# Designing a minibinder against a cyanobacterial Tox-PL-2 domain

The binder covered a patch of loops, strand and short helix on a Tox-PL-2 domain-containing protein from Cyanobacteriota. Part of this surface was aromatic or aliphatic, while the rest offered glutamines, a glutamate and backbone groups for polar contacts.

Target sequence: MIETDFEIYLYLKIGGQLSTLSLDQSSLDEIREEIAKIASLYGVFQCVECSQAIKEFLTVKNVHGKQIKLDLERQDLPWSVIYDLRRQQQIATNGYHQGISITIDEQEIVFDNIDCSGVNRQEWLQNLTSPTLELGIGSFKIIEEEF

Starting binder, 75 residues: LKDQYEWLKKELKKYAKKNGLSPELVDEALKKFVKKHGFDPDNDDDNDDEQMDILTKIFFEVLAVIKKEIEKASQ

The binder's first helix lay against the target's Pro78, Trp79, Thr132, Leu135 and Ile137. Its third helix also met Trp79, and ran from the target's Gln90 past Tyr83 to Glu134. Below, residues numbered above 75 belong to the target, as does Phe45, and all others belong to the binder.

Nothing was measured: the structures were modelled, and each effect on binding was judged from how a prediction model rated the interface. Every variant was made from the best design so far, called the parent, and compared with it.

1. With asparagine in place of Glu11, in the first helix, the variant scored about level with the parent, which was kept. The glutamate had rested against the target's Ile137, whereas the shorter asparagine only grazed Ile137 and Leu135. The binder's Trp7 picked up contact with Leu135, which may have offset the loss.

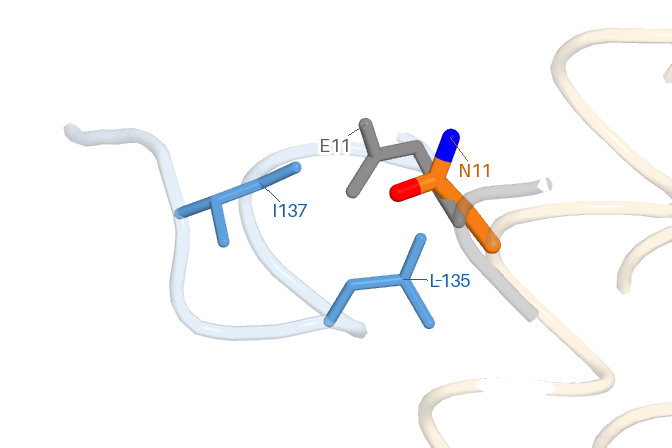
Asparagine in place of Glu11 near the target's Leu135 and Ile137, with the old side chain gray, the new one orange and target residues blue. Throughout, dashed lines are the polar contacts of just the one model drawn; the text goes by what most predictions agree on, which may be fewer bonds.

2. Lysine in place of Gln4, early in the first helix, left predicted binding essentially unchanged, and the parent stayed. Glutamine had leaned on the target's Pro78. Lysine hydrogen-bonded to that proline's backbone and lay against Trp79, suggesting that either long, polar-tipped side chain suited this loop.

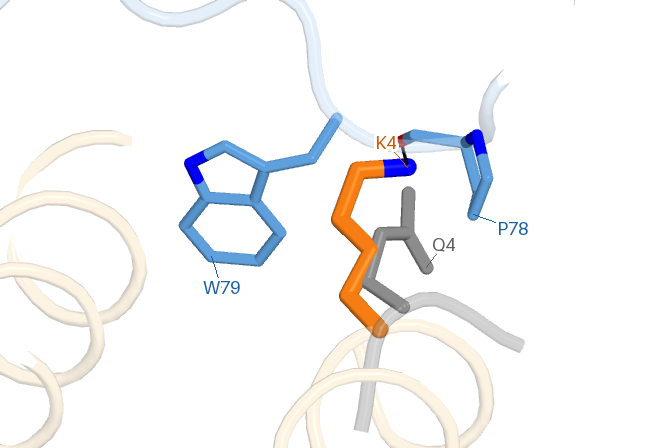
Lysine in place of Gln4, beside the target's Pro78 and Trp79.

3. Methionine in place of Tyr15, glutamate in place of Met52 and asparagine in place of Leu63 together made a poorer predicted binder. Position 15 loosened its hold on the target's Leu135. In the third helix, position 52 left Trp79 and merely brushed Gln90, while position 63 drew back from Glu134. Any of these losses of packing could have been responsible.

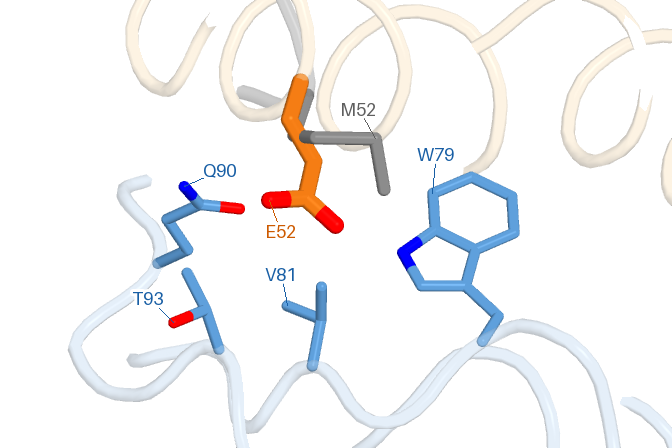
Glutamate in place of Met52, with the target's Trp79, Val81, Gln90 and Thr93.

4. The variant with leucine in place of Asp53, in the third helix, scored much like the parent and was not adopted. Leucine still lay against the target's Gln90 but could not make the aspartate's hydrogen bond to its backbone. A backbone hydrogen bond between Asp49 and Gln90 also disappeared. Apparently these bonds were dispensable, or the nonpolar contact compensated.

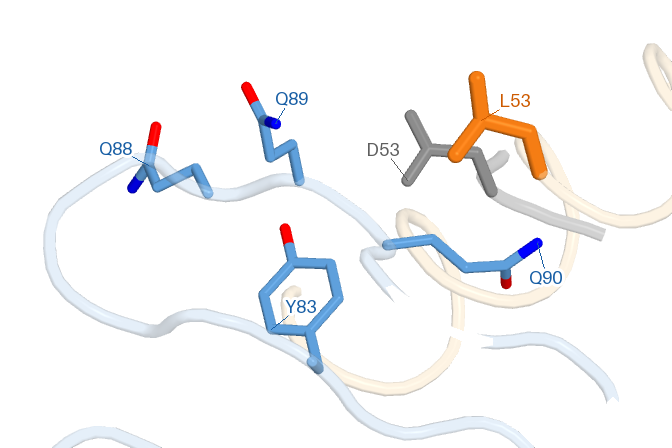
Leucine in place of Asp53, with the target's Tyr83, Gln88, Gln89 and Gln90.

5. Serine in place of Thr56, midway along the third helix, gave a better predicted binder, which became the parent. Both residues sat against the target's Trp79 and Tyr83, so the contacts did not explain the gain. Serine keeps the hydroxyl but lacks threonine's methyl branch, and perhaps fitted more easily against the rings.

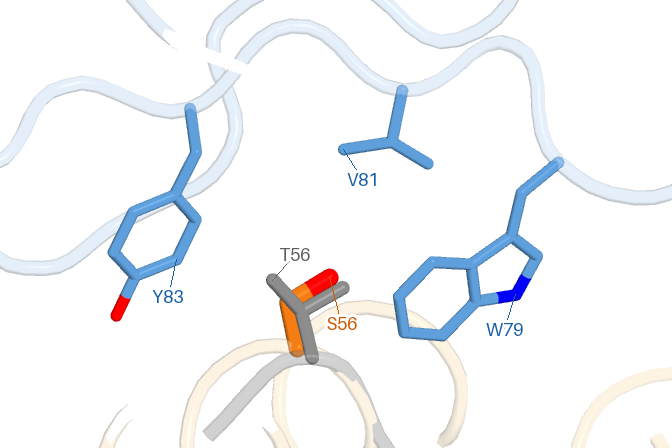
Serine in place of Thr56, with the target's Trp79, Val81 and Tyr83.

6. A variant carrying alanine in place of Asp3 and aspartate in place of Met52 scored below the parent. Position 3 hardly reached the target's Pro78 in either form. Position 52 traded packing against Trp79 and Val81 for a hydrogen bond to Trp79, and Trp7 shifted from Ile137 to Pro131. A charge beside nonpolar groups may have been costly, though that replacement was not tested alone.

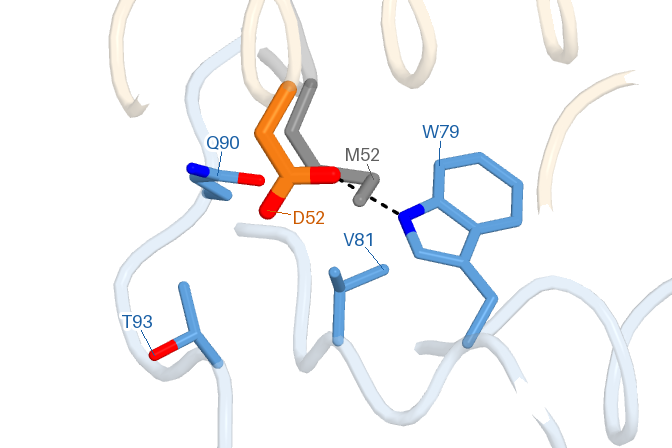
Aspartate in place of Met52, with the target's Trp79, Val81, Gln90 and Thr93.

7. Glutamate in place of Asp49, near the start of the third helix, made no real difference to predicted binding, so the Ser56 parent remained. The backbone hydrogen bond with the target's Gln90 survived, and the longer side chain reached the target's Phe45. That extra contact evidently added little.

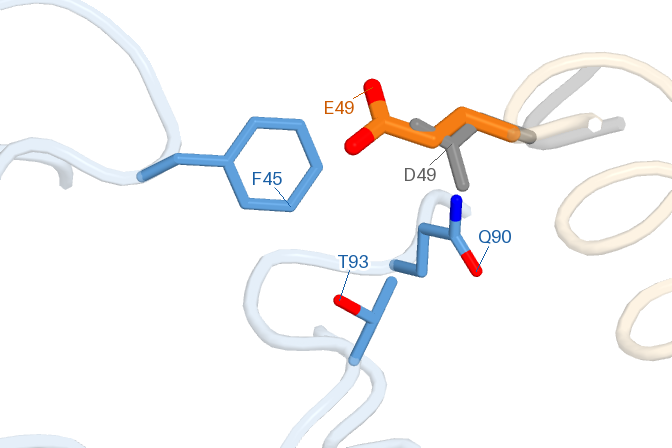
Glutamate in place of Asp49, near the target's Phe45, Gln90 and Thr93.

8. Combining isoleucine in place of Leu12 with tyrosine in place of Phe60 produced a poorer predicted binder. Position 12 lost its faint contact with the target's Leu135. Tyrosine retained the phenylalanine's contacts with Tyr83, Thr129 and Glu134, but not Leu85. Its hydroxyl may have fitted badly, or the branched isoleucine may have disturbed the first helix.

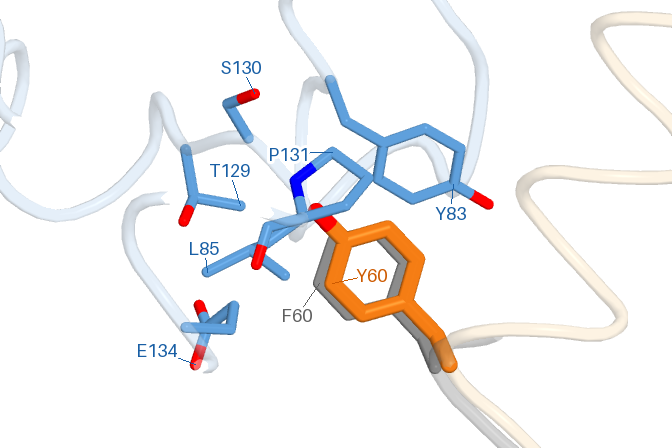
Tyrosine in place of Phe60, among the target's Tyr83, Leu85, Thr129, Pro131 and Glu134.

9. With alanine in place of Leu8, in the first helix, the variant scored on a par with the parent and was set aside. Even this small side chain touched the target's Trp79, so leucine's bulk seemed unnecessary. Elsewhere, Trp7 gained contact with Pro131 and Glu11 with Leu135, while Phe59 lost Glu134.

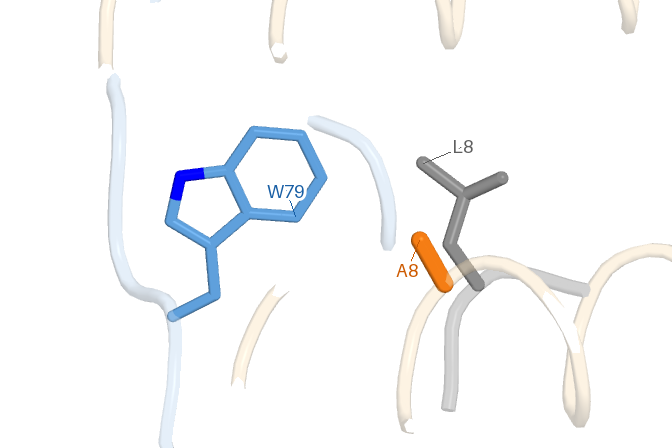
Alanine in place of Leu8, beside the target's Trp79.

10. Valine in place of Asp3 and asparagine in place of Asp49 yielded neither a better nor a poorer predicted binder, and the parent stood. Valine settled more fully against the target's Pro78, asparagine preserved the backbone hydrogen bond with Gln90, and Trp7 lost Ile137. Neither negative charge appeared essential.

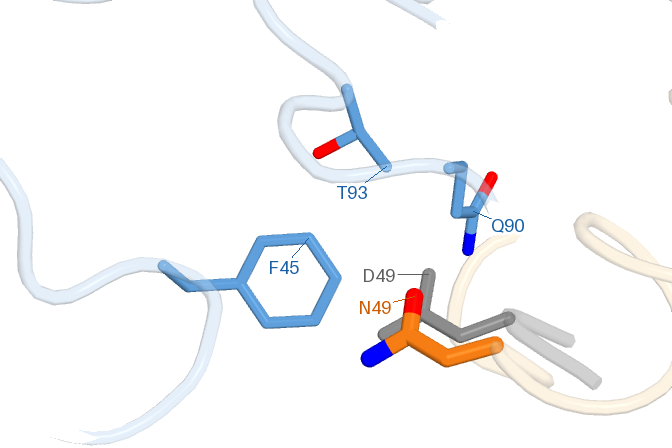
Asparagine in place of Asp49, near the target's Phe45, Gln90 and Thr93.

11. The variant with leucine in place of Gln4, histidine in place of Tyr15 and phenylalanine in place of Leu63 scored below the parent. Leucine kept the target's Pro78 but lost Trp79, and histidine stayed on Leu135. Phenylalanine added Leu135 to its contact with Glu134, but the salt bridge from the binder's Lys67 to Glu134 vanished. The ring may have displaced that ion pair, although the cause was not isolated.

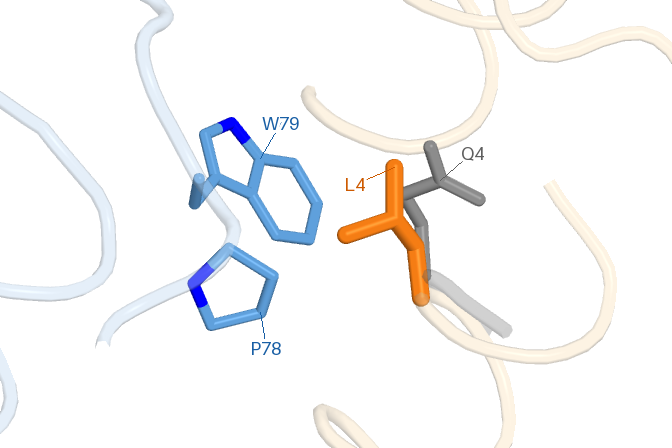
Leucine in place of Gln4, beside the target's Pro78 and Trp79.

12. Isoleucine in place of Leu8 and phenylalanine in place of Tyr15, both in the first helix, resulted in a poorer predicted binder. They touched the target's Trp79 and Leu135, respectively, as before, leaving the decline unexplained by contacts. Since alanine had been tolerated at position 8, isoleucine's branching near the backbone or the missing tyrosine hydroxyl seemed likelier causes than any need for leucine.

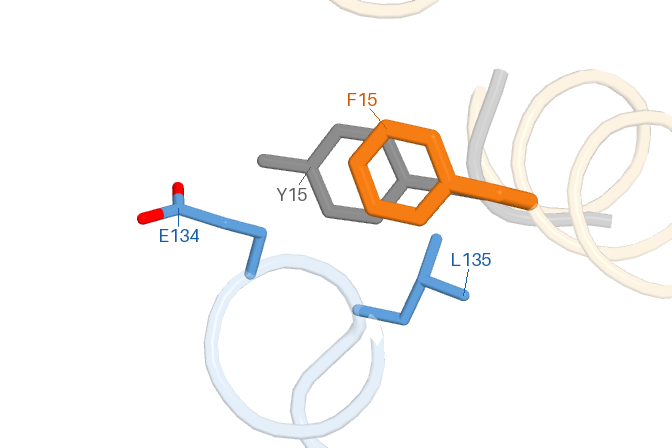
Phenylalanine in place of Tyr15, near the target's Glu134 and Leu135.

13. With isoleucine in place of Gln4 and phenylalanine in place of Leu55, the design scored below its parent. Position 4 still met the target's Pro78 and Trp79, and position 55, in the third helix, still met Trp79. However, Trp7 lost Thr132 and Met52 lost Val81. Extra bulk around Trp79 may have nudged these neighbours away.

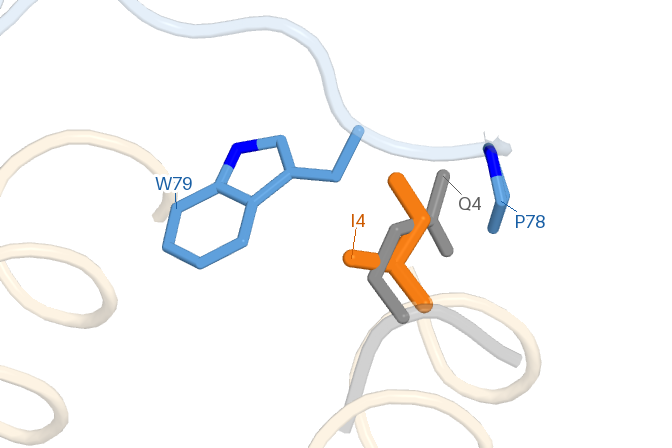
Isoleucine in place of Gln4, beside the target's Pro78 and Trp79.

14. Alanine in place of Leu8, glutamate in place of Asp53 and arginine in place of Lys67 together scored above the parent, and all were carried forward. Alanine stayed on the target's Trp79, and glutamate preserved the contacts with Gln89 and Gln90, including the hydrogen bond to Gln90's backbone. Arginine kept the salt bridge to Glu134 and also bonded to its backbone, as its broad guanidinium group allows. Meanwhile, hydrogen bonds from Asp49 to Gln90 and from Lys57 to Gln88 were lost. Alanine alone had been neutral, which pointed to the other replacements or to the combination.

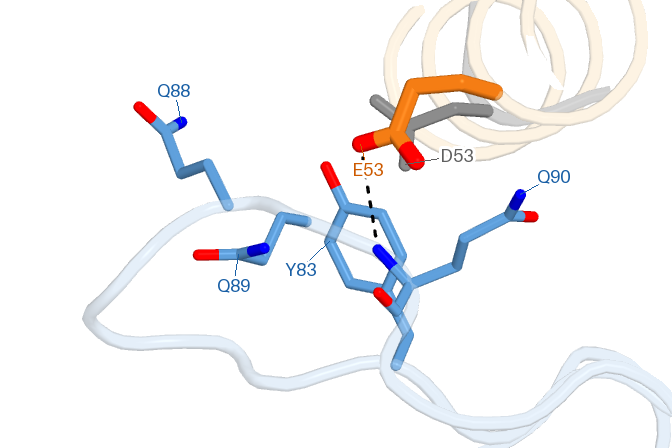
Glutamate in place of Asp53, with the target's Tyr83, Gln88, Gln89 and Gln90.

15. Phenylalanine in place of Gln4, leucine in place of Met52 and methionine in place of Glu53 made a poorer predicted binder. Leucine maintained contact with the target's Trp79 and Gln90, and methionine traded Gln89 for the target's Phe45. Positions 4 and 53 forfeited their hydrogen bonds to the backbones of Pro78 and Gln90. Because leucine at 53 had shed that bond harmlessly, position 4 was a plausible, unproven suspect.

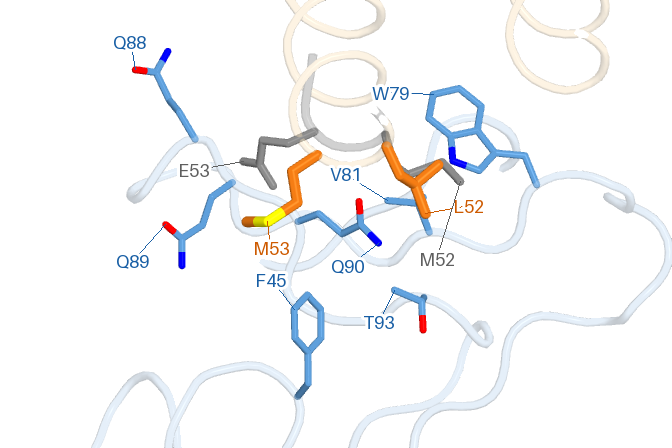
Methionine in place of Glu53 and leucine in place of Met52, with the target's Phe45, Trp79, Gln89 and Gln90.

16. The variant with phenylalanine in place of Tyr15, valine in place of Glu53 and valine in place of Phe60 scored far below the parent. It could not be placed reliably on the target, so its contacts were unknown. The original residues had engaged the target's Leu135, the Gln89–Gln90 strand and the surface around Tyr83, respectively. Losing the large ring at 60 while adding valines, which are poor helix formers, may have undermined the third helix.

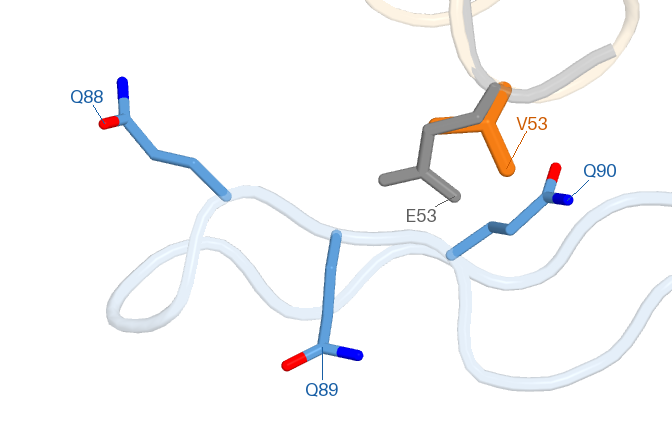
Valine in place of Glu53, overlaid on the parent's pose beside the target's Gln88, Gln89 and Gln90.

17. Leucine in place of Asp49 and asparagine in place of Met52 gave a better predicted binder, and both were kept. Aspartate had only skimmed the target's Gln90, and leucine lightly touched Gln90, Thr93 and the target's Phe45. Asparagine stayed against Gln90 and hydrogen-bonded to Trp79 where methionine had simply packed. Aspartate at 52 had also bonded to Trp79 in a poorer variant, so the bond may help only without a charge, though the leucine could also have supplied the gain.

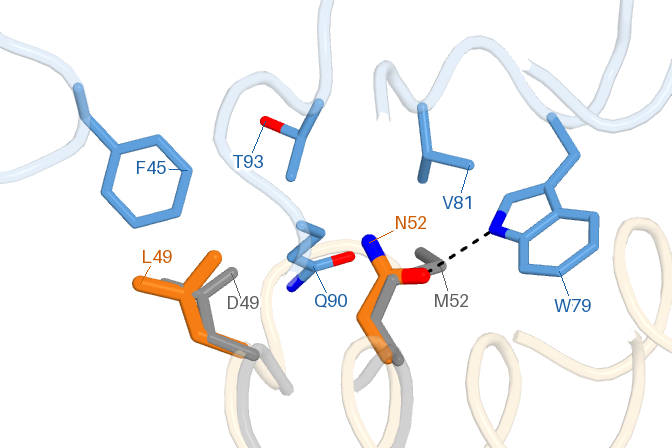
Asparagine in place of Met52 and leucine in place of Asp49, with the target's Phe45, Trp79, Val81, Gln90 and Thr93.

This last variant was the best overall, a far better predicted binder than the starting design, with a confidently modelled interface. Its replacements were Ala8, Leu49, Asn52, Glu53, Ser56 and Arg67.

Final binder: LKDQYEWAKKELKKYAKKNGLSPELVDEALKKFVKKHGFDPDNDDDNDLEQNEILSKIFFEVLAVIRKEIEKASQ

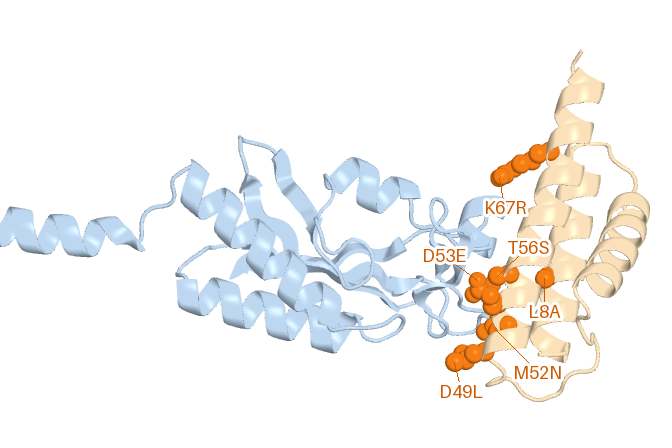
The final complex, with the target pale blue, the binder pale orange and side chains that differ from the start as orange spheres.

The predictions favored a close fit around the target's Trp79, made by the binder's Gln4, Trp7, Ala8, Asn52, Leu55, Ser56 and Phe59. Small residues sufficed at 8 and 56, and serine at 56, which in the final model also bonded to Gln90, was the only replacement that helped on its own. Position 4 suited a long polar side chain able to reach Pro78's backbone, and position 52 accepted a neutral amide.

Across the rest of the patch, the favored design kept aromatic rings: Trp7 and Phe59 against the target's Pro131, Tyr15 against Leu135, and Phe60 against Tyr83, Thr129 and Glu134. Leu63 lay beside Glu134, which paired with Arg67, while Glu53 met the Gln90 backbone. Positions 3, 11 and 49 appeared tolerant.

The predictions argued against nonpolar residues at 4, acidic ones at 52, a larger ring at 55, and replacing Tyr15, Phe60 or Leu63. Each of these warnings came from variants with several replacements, so they marked risks rather than established individual effects.